# Nanobody variants against the isomerase mll1393

Target, the uncharacterized isomerase mll1393 from Mesorhizobium japonicum: MQTRNYLLYDVFTTERLAGNPLAVVLDCKGLDTIAMQAIAREFNLSETVFVLPPDNPKHKNRIRIFTPDYEMPFAGHPTVGSAIALAELAGESGAGIFVLEENIGPVRCAVSRHDGAAFAEFDLAKLPEPLQLEADPQAIGAALGLAPHEIGFENHRVAFWSAGVPYVTIPVANLEAAGRIRLDNQAWSELAPRKSEWAFASPYVYCRETVNHESAFHVRMIVPGTPSYEDPATGSAAAAFAGAIMHFDAPTDGISQLWIEQGLEMGRPSRIRLELTVQGGKLASARIGGHAVKVADGKLFI

Starting nanobody (VHH): ELQLVESGGGLVQAGGSLTVSCAASGFRFNRNAMGWSRQAPGKERELVAGINSGGSTYYADTVKGRFTISRDNAKNTLYLQMNSLKPEDTAMYYCARDNHGRHDYPRFDYWGQGTQVTVSG

The two are predicted to dock like this:
């Protein structure tokens, strides 16, 4: 019987029992893919990370990222959570930059302290691009259980954006409307664009009204399915949403840092920081970042 | 209401061919990914083949090159053409529907009652 130590972190939060949970399994040399997938299924979290020695000795570590069902080449909250967890495990409390090797390639992570808590961020490999949306915005609103006048605010409209993973970005009138959404999966399957050959794009609902006045937007992201589920904090959606922000708000040149609140309705309050660098009216670069906090550690008997 | 009705199963000799079909009703067939799963006695149900609304296909390694999935959206009918059948293909074959398209691969949430395919010899 072999054992592996693991860490449990809540990502995109400074508070325990909030954010998006992440299991980080340590010292995973010698585990095969079947074992990693079985362990990820056992944790049954959005993702589980497996820490390996780096292939390049100048890099911090290699990580592999698994959902309960399959391996991912990269994911946002696992990268942020792993960067913080590995830095803390090494006793590193100051600012630092290191590389995590992921299946997509090397990911450069900046770790620091922000407001007295551990913070990590990484550059987007791909900036958001607009996609063609053929669906009727009012039908999209109806699929969420909302009336036509509850869809949109200011000049913001329903759109389709991707920075790798596409999302239908859906402005809603206010927090009350956002709080009432309920995805009709049958209706969604009849009108939504695809994110891949086998999957529909997820709705990413947002409004200008926020619970925390430091937040720029309040958002909800619902993964379609039977049953559907709500993600507490979705980095890839925030990356796509940067496109909608650039298009509709047209921020002025310079660096802007925006906090996006998510997960409040499902009981796991989360905050994602989106950094936008604008040059000549265009998005030149962007970063996704957030805090993470250790919740538990333990030992797997495998 | 929502129905998936399989037909065309039967007894066939090894090396033979068989087509099973599935009549679908109660939903927008052309918007959903469809597929076939099978279950042999004492074994877990396994994915055999899938076809999305755009016509892209997926096949399990055990049937690739021998089985062909197709759909007729005008008739709301799904087909599985099975060639070069082997005794290990003996199973109850279920028509399946992916109602919501959550994953990057075929995943099904509704099944019909199934049609038995028995390969002898």
């Amino acid at each position: 019987m072999q054992t592996r130590n693991y860490l449990l972190y809540d990502v995109f939060t400074t508070e325990r029992l909030a954010g998006n949970p992440l299991a980080v399994v340590l010292d995973c040399k010698g585990l095969d893919t079947i074992a990693m997938q079985a362990i990820a299924r056992e944790f049954n979290l959005s993702e589980t990370v497996f820490v390996l020695p780096p292939d390049n000795p100048k890099h911090k570590n290699r990580i592999r990222i698994f959902t309960p069902d399959y391996e991912m080449p990269f994911a946002g909250h696992p990268t942020v959570g792993s960067a913080i967890a590995l830095a803390e495990l090494a006793g590193e409390s100051g600012a630092g930059i290191f590389v995590l090797e992921e299946n997509i390639g090397p990911v450069r992570c900046a770790v620091s302290r922000h407001d007295g808590a551990a913070f990590a961020e990484f550059d987007l490999a791909k900036l958001p691009e607009p996609l063609q949306l053929e669906a009727d915005p009012q039908a999209i609103g109806a699929a969420l259980g909302l009336a036509p006048h509850e869809i949109g605010f200011e000049n913001h409209r329903v759109a389709f954006w991707s920075a790798g993973v596409p999302y239908v970005t859906i402005p809603v009138a206010n927090l009350e409307a956002a709080g009432r959404i309920r995805l009709d999966n049958q209706a969604w399957s009849e009108l939504a664009p695809r994110k891949s050959e086998w999957a529909f794009a997820s709705p990413y609902v947002y409004c200008r009204e926020t619970v925390n006045h430091e937040s720029a937007f309040h958002v909800r992201m619902i993964v379609p399915g039977t049953p559907s589920y709500e993600d507490p904090a979705t980095g890839s959606a925030a990356a796509a949403f940067a496109g909608a922000i650039m298009h509709f708000d047209a921020p002025t040149d310079g660096i802007s840092q925006l906090w996006i609140e998510q997960g409040l309705e499902m009981g796991r309050p989360s905050r994602i920081r989106l950094e936008l660098t604008v040059q000549g009216g265009k998005l030149a670069s962007a970063r996704i970042g957030g805090h993470a906090v250790k919740v538990a550690d333990g030992k797997l008997f495998i | 209401e929502l129905q998936l009705v399989e037909s065309g199963g039967g007894l066939v000799q090894a090396g033979g061919s068989l087509t099973v079909s599935c009549a679908a009703s109660g939903f927008r067939f052309n918007r959903n990914a469809m597929g076939w799963s099978r279950q042999a006695p004492g074994k877990e149900r396994e994915l055999v083949a899938g076809i999305n609304s755009g016509g892209s296909t997926y096949y399990a390694d055990t049937v690739k090159g021998r089985f062909t999935i197709s759909r007729d959206n005008a008739k709301n009918t799904l087909y599985l053409q099975m060639n070069s059948l082997k005794p290990e293909d003996t199973a109850m074959y279920y028509c399946a529907r992916d109602n919501h398209g959550r994953h990057d691969y075929p995943r099904f949430d509704y099944w019909g009652q199934g049609t038995q395919v028995t390969v002898s010899g």

The target site comprises a helical stretch from Asn185 to Leu191, the following loop through Phe200, another loop from Val223 to Tyr229, and the loop residues Asp69 and Tyr70.

All structures and binding effects here are predicted by a model, not measured in a laboratory. Numbering is sequential along each chain and follows no antibody scheme. Each variant is built on and compared with the template, the best design so far.

## Variant 1: H103R

Predicted affinity decreases, so the starting design remains the template. A long, positive arginine replaces histidine in CDR3. Neither design is placed reliably on the target, so contacts cannot explain the difference.

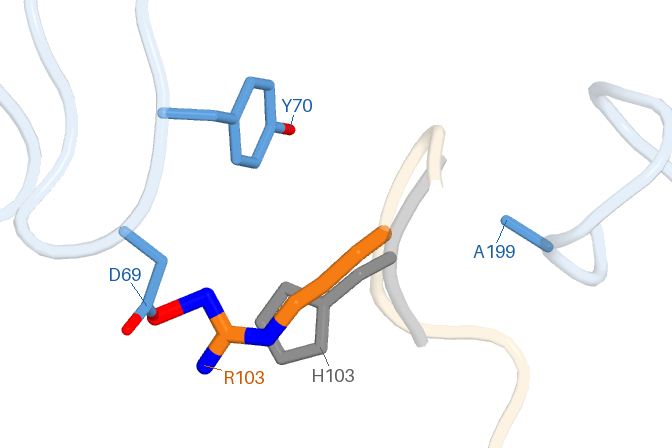
H103R near target Asp69, Tyr70 and Ala199, with the old side chain gray, the new one orange and target residues blue. Here and below, any dashes link polar atoms that lie close in one sampled model; the text follows the consensus of the predictions, so the two can differ.

## Variant 2: S56N

Computed binding stays about level, and the change is not kept. CDR2 exchanges a small hydroxyl for a somewhat larger amide, and the nanobody's position remains uncertain.

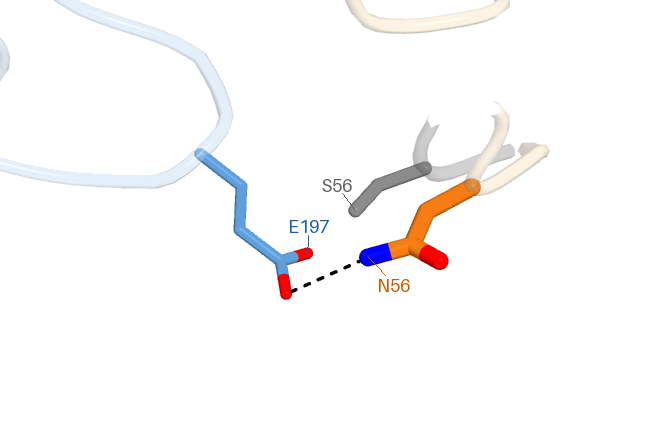
S56N beside target Glu197.

## Variant 3: H103Y

This variant scores far above the template and replaces it. The nanobody now adopts a well-defined pose, yet its Tyr103 only grazes target Asp69, Trp198 and Ala199. Such light contact does not explain the gain. The larger aromatic ring may instead favor a CDR3 shape that fits the site.

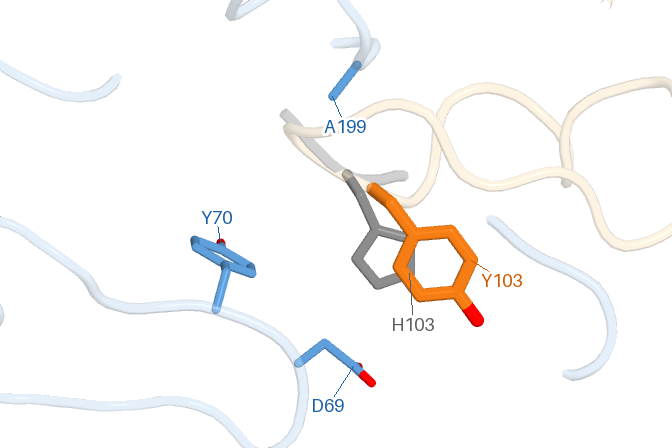
H103Y with target Asp69, Tyr70 and Ala199.

## Variant 4: R28H/R31N/D104Y

Computed binding goes down sharply, the pose becomes uncertain, and the template stays. In the template's CDR1, Arg28 hydrogen-bonds to the backbone of target Glu190, while Arg31 bonds to the backbone of target Ser189 and Ala192 and rests against Phe200. In CDR3, Asp104 forms a salt bridge with target Lys195 and hydrogen bonds with Tyr70 and Ser196.

The shorter CDR1 side chains may not reach those partners, and tyrosine lacks the charge for a salt bridge. Any of the three changes could be responsible.

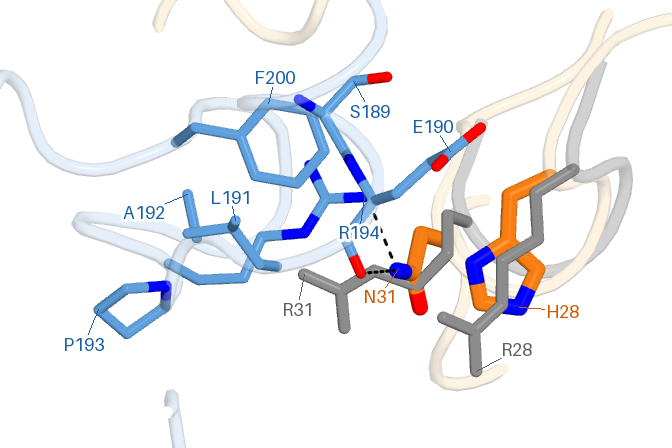
R31N and R28H against target Ser189 through Arg194 and Phe200.

## Variant 5: R102V

Predicted affinity decreases steeply, so CDR3 keeps Arg102. This arginine lies against target Pro224 and Gly225 and hydrogen-bonds to the backbone of Pro224 and Pro227. Backbone carbonyls suit its long, donor-rich side chain. Valine offers neither the reach nor the side-chain donors, which may be why no dependable pose emerges.

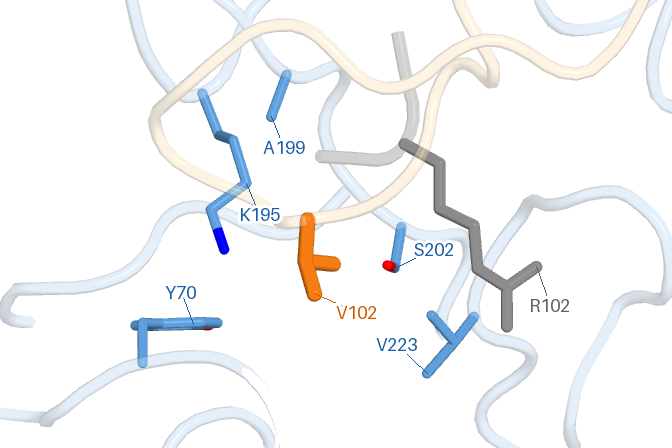
R102V with target Tyr70, Lys195, Ala199, Ser202 and Val223, the old binder overlaid on the new pose.

## Variant 6: N52I/Y103L

The pair scores far below the template and is dropped. In CDR2, Asn52 hydrogen-bonds to the backbone of target Glu197 and touches Trp198. Isoleucine cannot supply that side-chain bond, and leucine removes the ring at binder position 103. With the pose now unresolved and both changes made together, their effects cannot be separated.

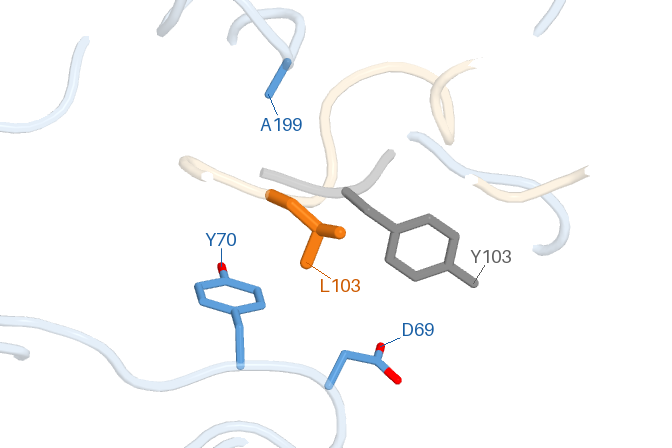
Y103L near target Asp69, Tyr70 and Ala199.

## Variant 7: Y103Q

Computed binding goes down a long way, and the template retains Tyr103. A flexible amide replaces the ring, and the nanobody loses its defined placement. Since tyrosine only brushes the target, this supports the inference that it helps organize CDR3.

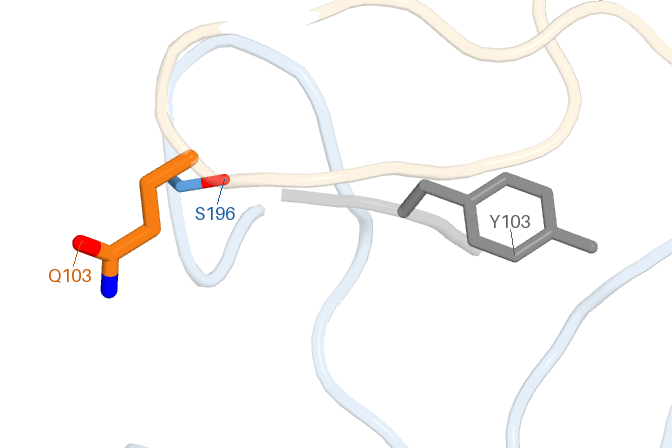
Y103Q near target Ser196, with the old binder superimposed on the new pose.

## Variant 8: R28T/N32Y/H100Y

Predicted affinity increases, and all three changes enter the template. In CDR1, Thr28 stays against target Glu190 and hydrogen-bonds to it, replacing arginine's bond to its backbone. Binder Asn32 has no consistent partner, whereas Tyr32 touches and hydrogen-bonds to target Ser189.

In CDR3, Tyr100 keeps histidine's contacts with target Asn185 and Gly225 and adds Gln186 and Thr226. Binder Asn99 gains a bond to target Thr226, while binder Ser56 loses its hold on target Glu197. The tyrosines plausibly cover the helix better, though no change is tested alone.

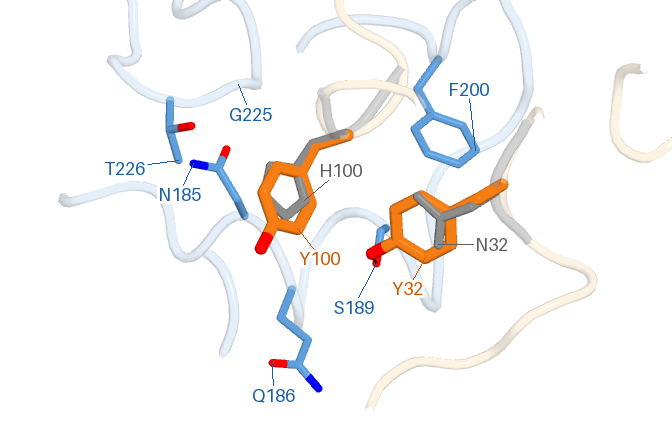
H100Y and N32Y with target Asn185, Gln186, Ser189, Phe200, Gly225 and Thr226.

## Variant 9: N52L

Leucine scores below the template and is not kept. It still sits against target Glu197 and Trp198 but loses asparagine's bond to the Glu197 backbone. Binder Tyr58 also leaves Trp198, although binder Phe108 comes into contact with it. Nonpolar packing alone seems insufficient at position 52.

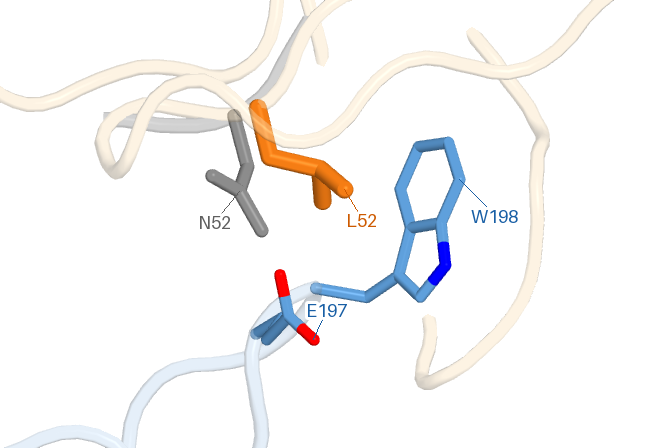
N52L beside target Glu197 and Trp198.

## Variant 10: Y110T

Computed binding goes down slightly, leaving the template unchanged. Tyr110 in CDR3 hydrogen-bonds to target Thr226, while the shorter threonine makes no lasting contact. Binder Asn99 loses a bond to Thr226, and binder Tyr100 no longer packs against it. A bond gained between binder Asp104 and target Tyr70 may partly compensate.

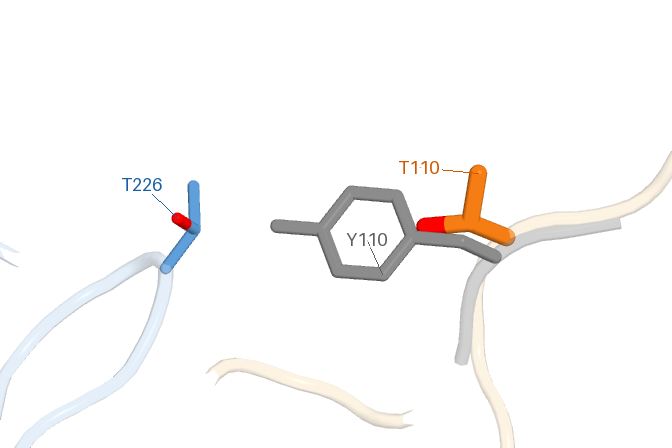
Y110T beside target Thr226.

## Variant 11: N52S

Computed binding goes up, and Ser52 joins the template. Serine preserves the packing against target Glu197 and Trp198 and hydrogen-bonds to Glu197, in place of asparagine's bond to its backbone. Binder Asp104 also gains packing against target Lys195. A compact hydroxyl probably fits more easily beside this glutamate than an amide does.

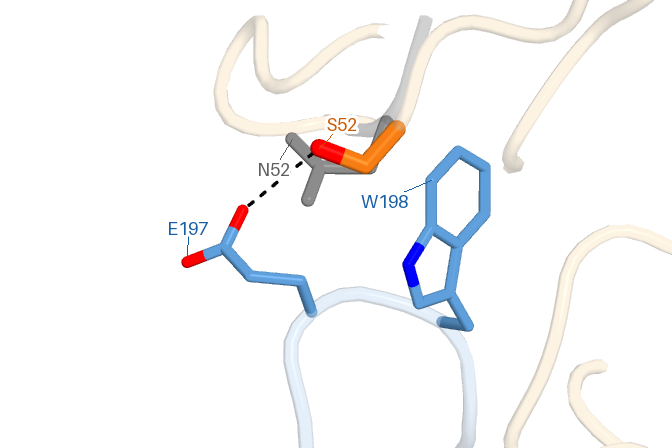
N52S with target Glu197 and Trp198.

## Variant 12: S56Y/Y105N/P106Y

Predicted affinity decreases greatly, and none of the changes is kept. In CDR2, Tyr56 touches target Glu197 without serine's hydrogen bond. In CDR3, Asn105 bonds to target Asn44 and, through its own backbone, to Asp69, but gives up tyrosine's packing against Asp69 and Tyr70.

Binder Pro106 rests on target Trp198, whereas Tyr106 meets target Pro227 instead. Losing proline's rigidity may reshape CDR3, but each change's share is unknown.

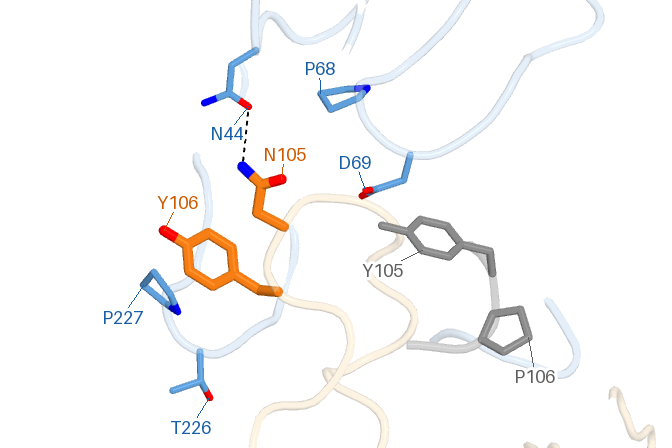
Y105N and P106Y with target Asn44, Pro68, Asp69, Thr226 and Pro227, the old binder overlaid on the new pose.

## Variant 13: S52Q

The variant scores below the template, so serine stays. Gln52 contacts target Glu197 and Trp198, reaches Arg194 and bonds to the Glu197 backbone. Meanwhile, packing is lost between binder Tyr58 and target Trp198, and between binder Asp104 and target Lys195. The longer side chain may gain its contact by displacing others.

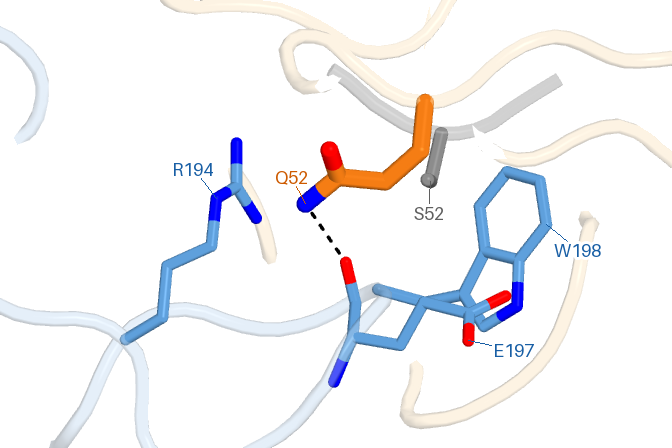
S52Q among target Arg194, Glu197 and Trp198.

## Variant 14: G101L

Computed binding goes down heavily, and CDR3 keeps Gly101. Leucine preserves the main-chain hydrogen bond with target Phe200 and adds packing against Trp198, Ala199 and Phe200. However, binder Arg31 loses its backbone bond to target Arg194, and binder Tyr58 and Asn99 lose packing against target Trp198 and Gly225, respectively. The added bulk may wedge the surfaces apart or strain the loop.

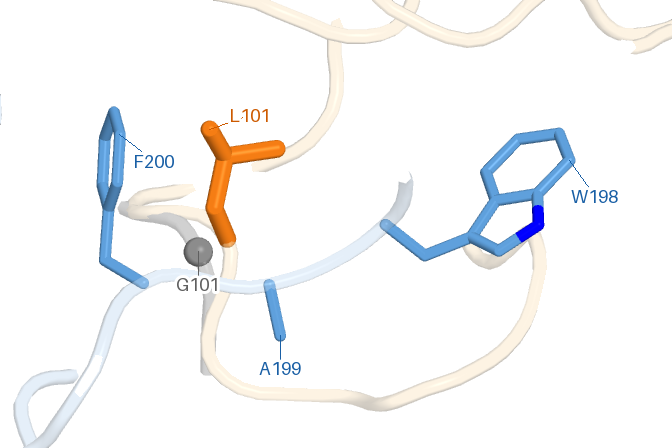
G101L against target Trp198, Ala199 and Phe200.

## The final design

The best design is variant 11, which carries R28T/N32Y/N52S/H100Y/H103Y. It scores far above the start and has a confidently predicted interface.

Final sequence: ELQLVESGGGLVQAGGSLTVSCAASGFTFNRYAMGWSRQAPGKERELVAGISSGGSTYYADTVKGRFTISRDNAKNTLYLQMNSLKPEDTAMYYCARDNYGRYDYPRFDYWGQGTQVTVSG

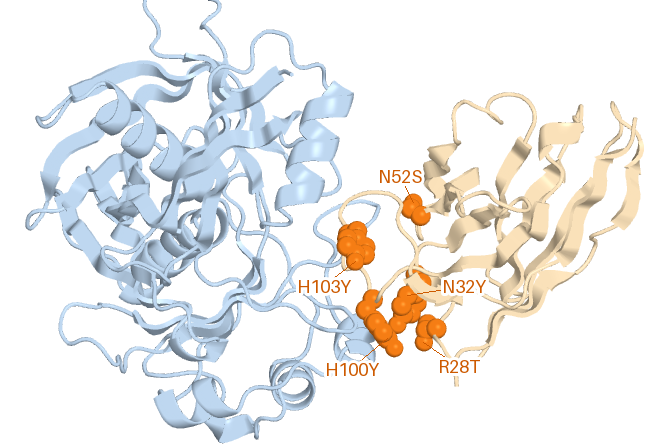
The final complex, with the target pale blue, the binder pale orange and side chains that differ from the start as orange spheres.

## What this target wants from a binder

Along the target helix and the adjoining loop, the predictions favor hydrogen-bonding and aromatic side chains: binder Arg31 reaching the backbone, plus Thr28, Tyr32 and Tyr100, supported as a group. Around target Glu197, they favor small hydrogen-bonding residues, Ser52 and Ser56, while binder Ala33, Tyr58 and Pro106 pack around target Trp198.

In CDR3, they favor glycine at 101 for a close backbone approach, arginine at 102 for the target's backbone carbonyls, and tyrosine at 103 despite its light contact. Binder Asp104 meets target Lys195 and Ser196, binder Tyr105 and Arg107 engage target Asp69, and binder Asn99 and Tyr110 bond to target Thr226.

The predictions disfavor leucine or glutamine at binder position 52, bulk at 101, a short nonpolar residue at 102, and replacing Tyr103. Extra local contact does not ensure higher predicted affinity when other parts of the interface give way.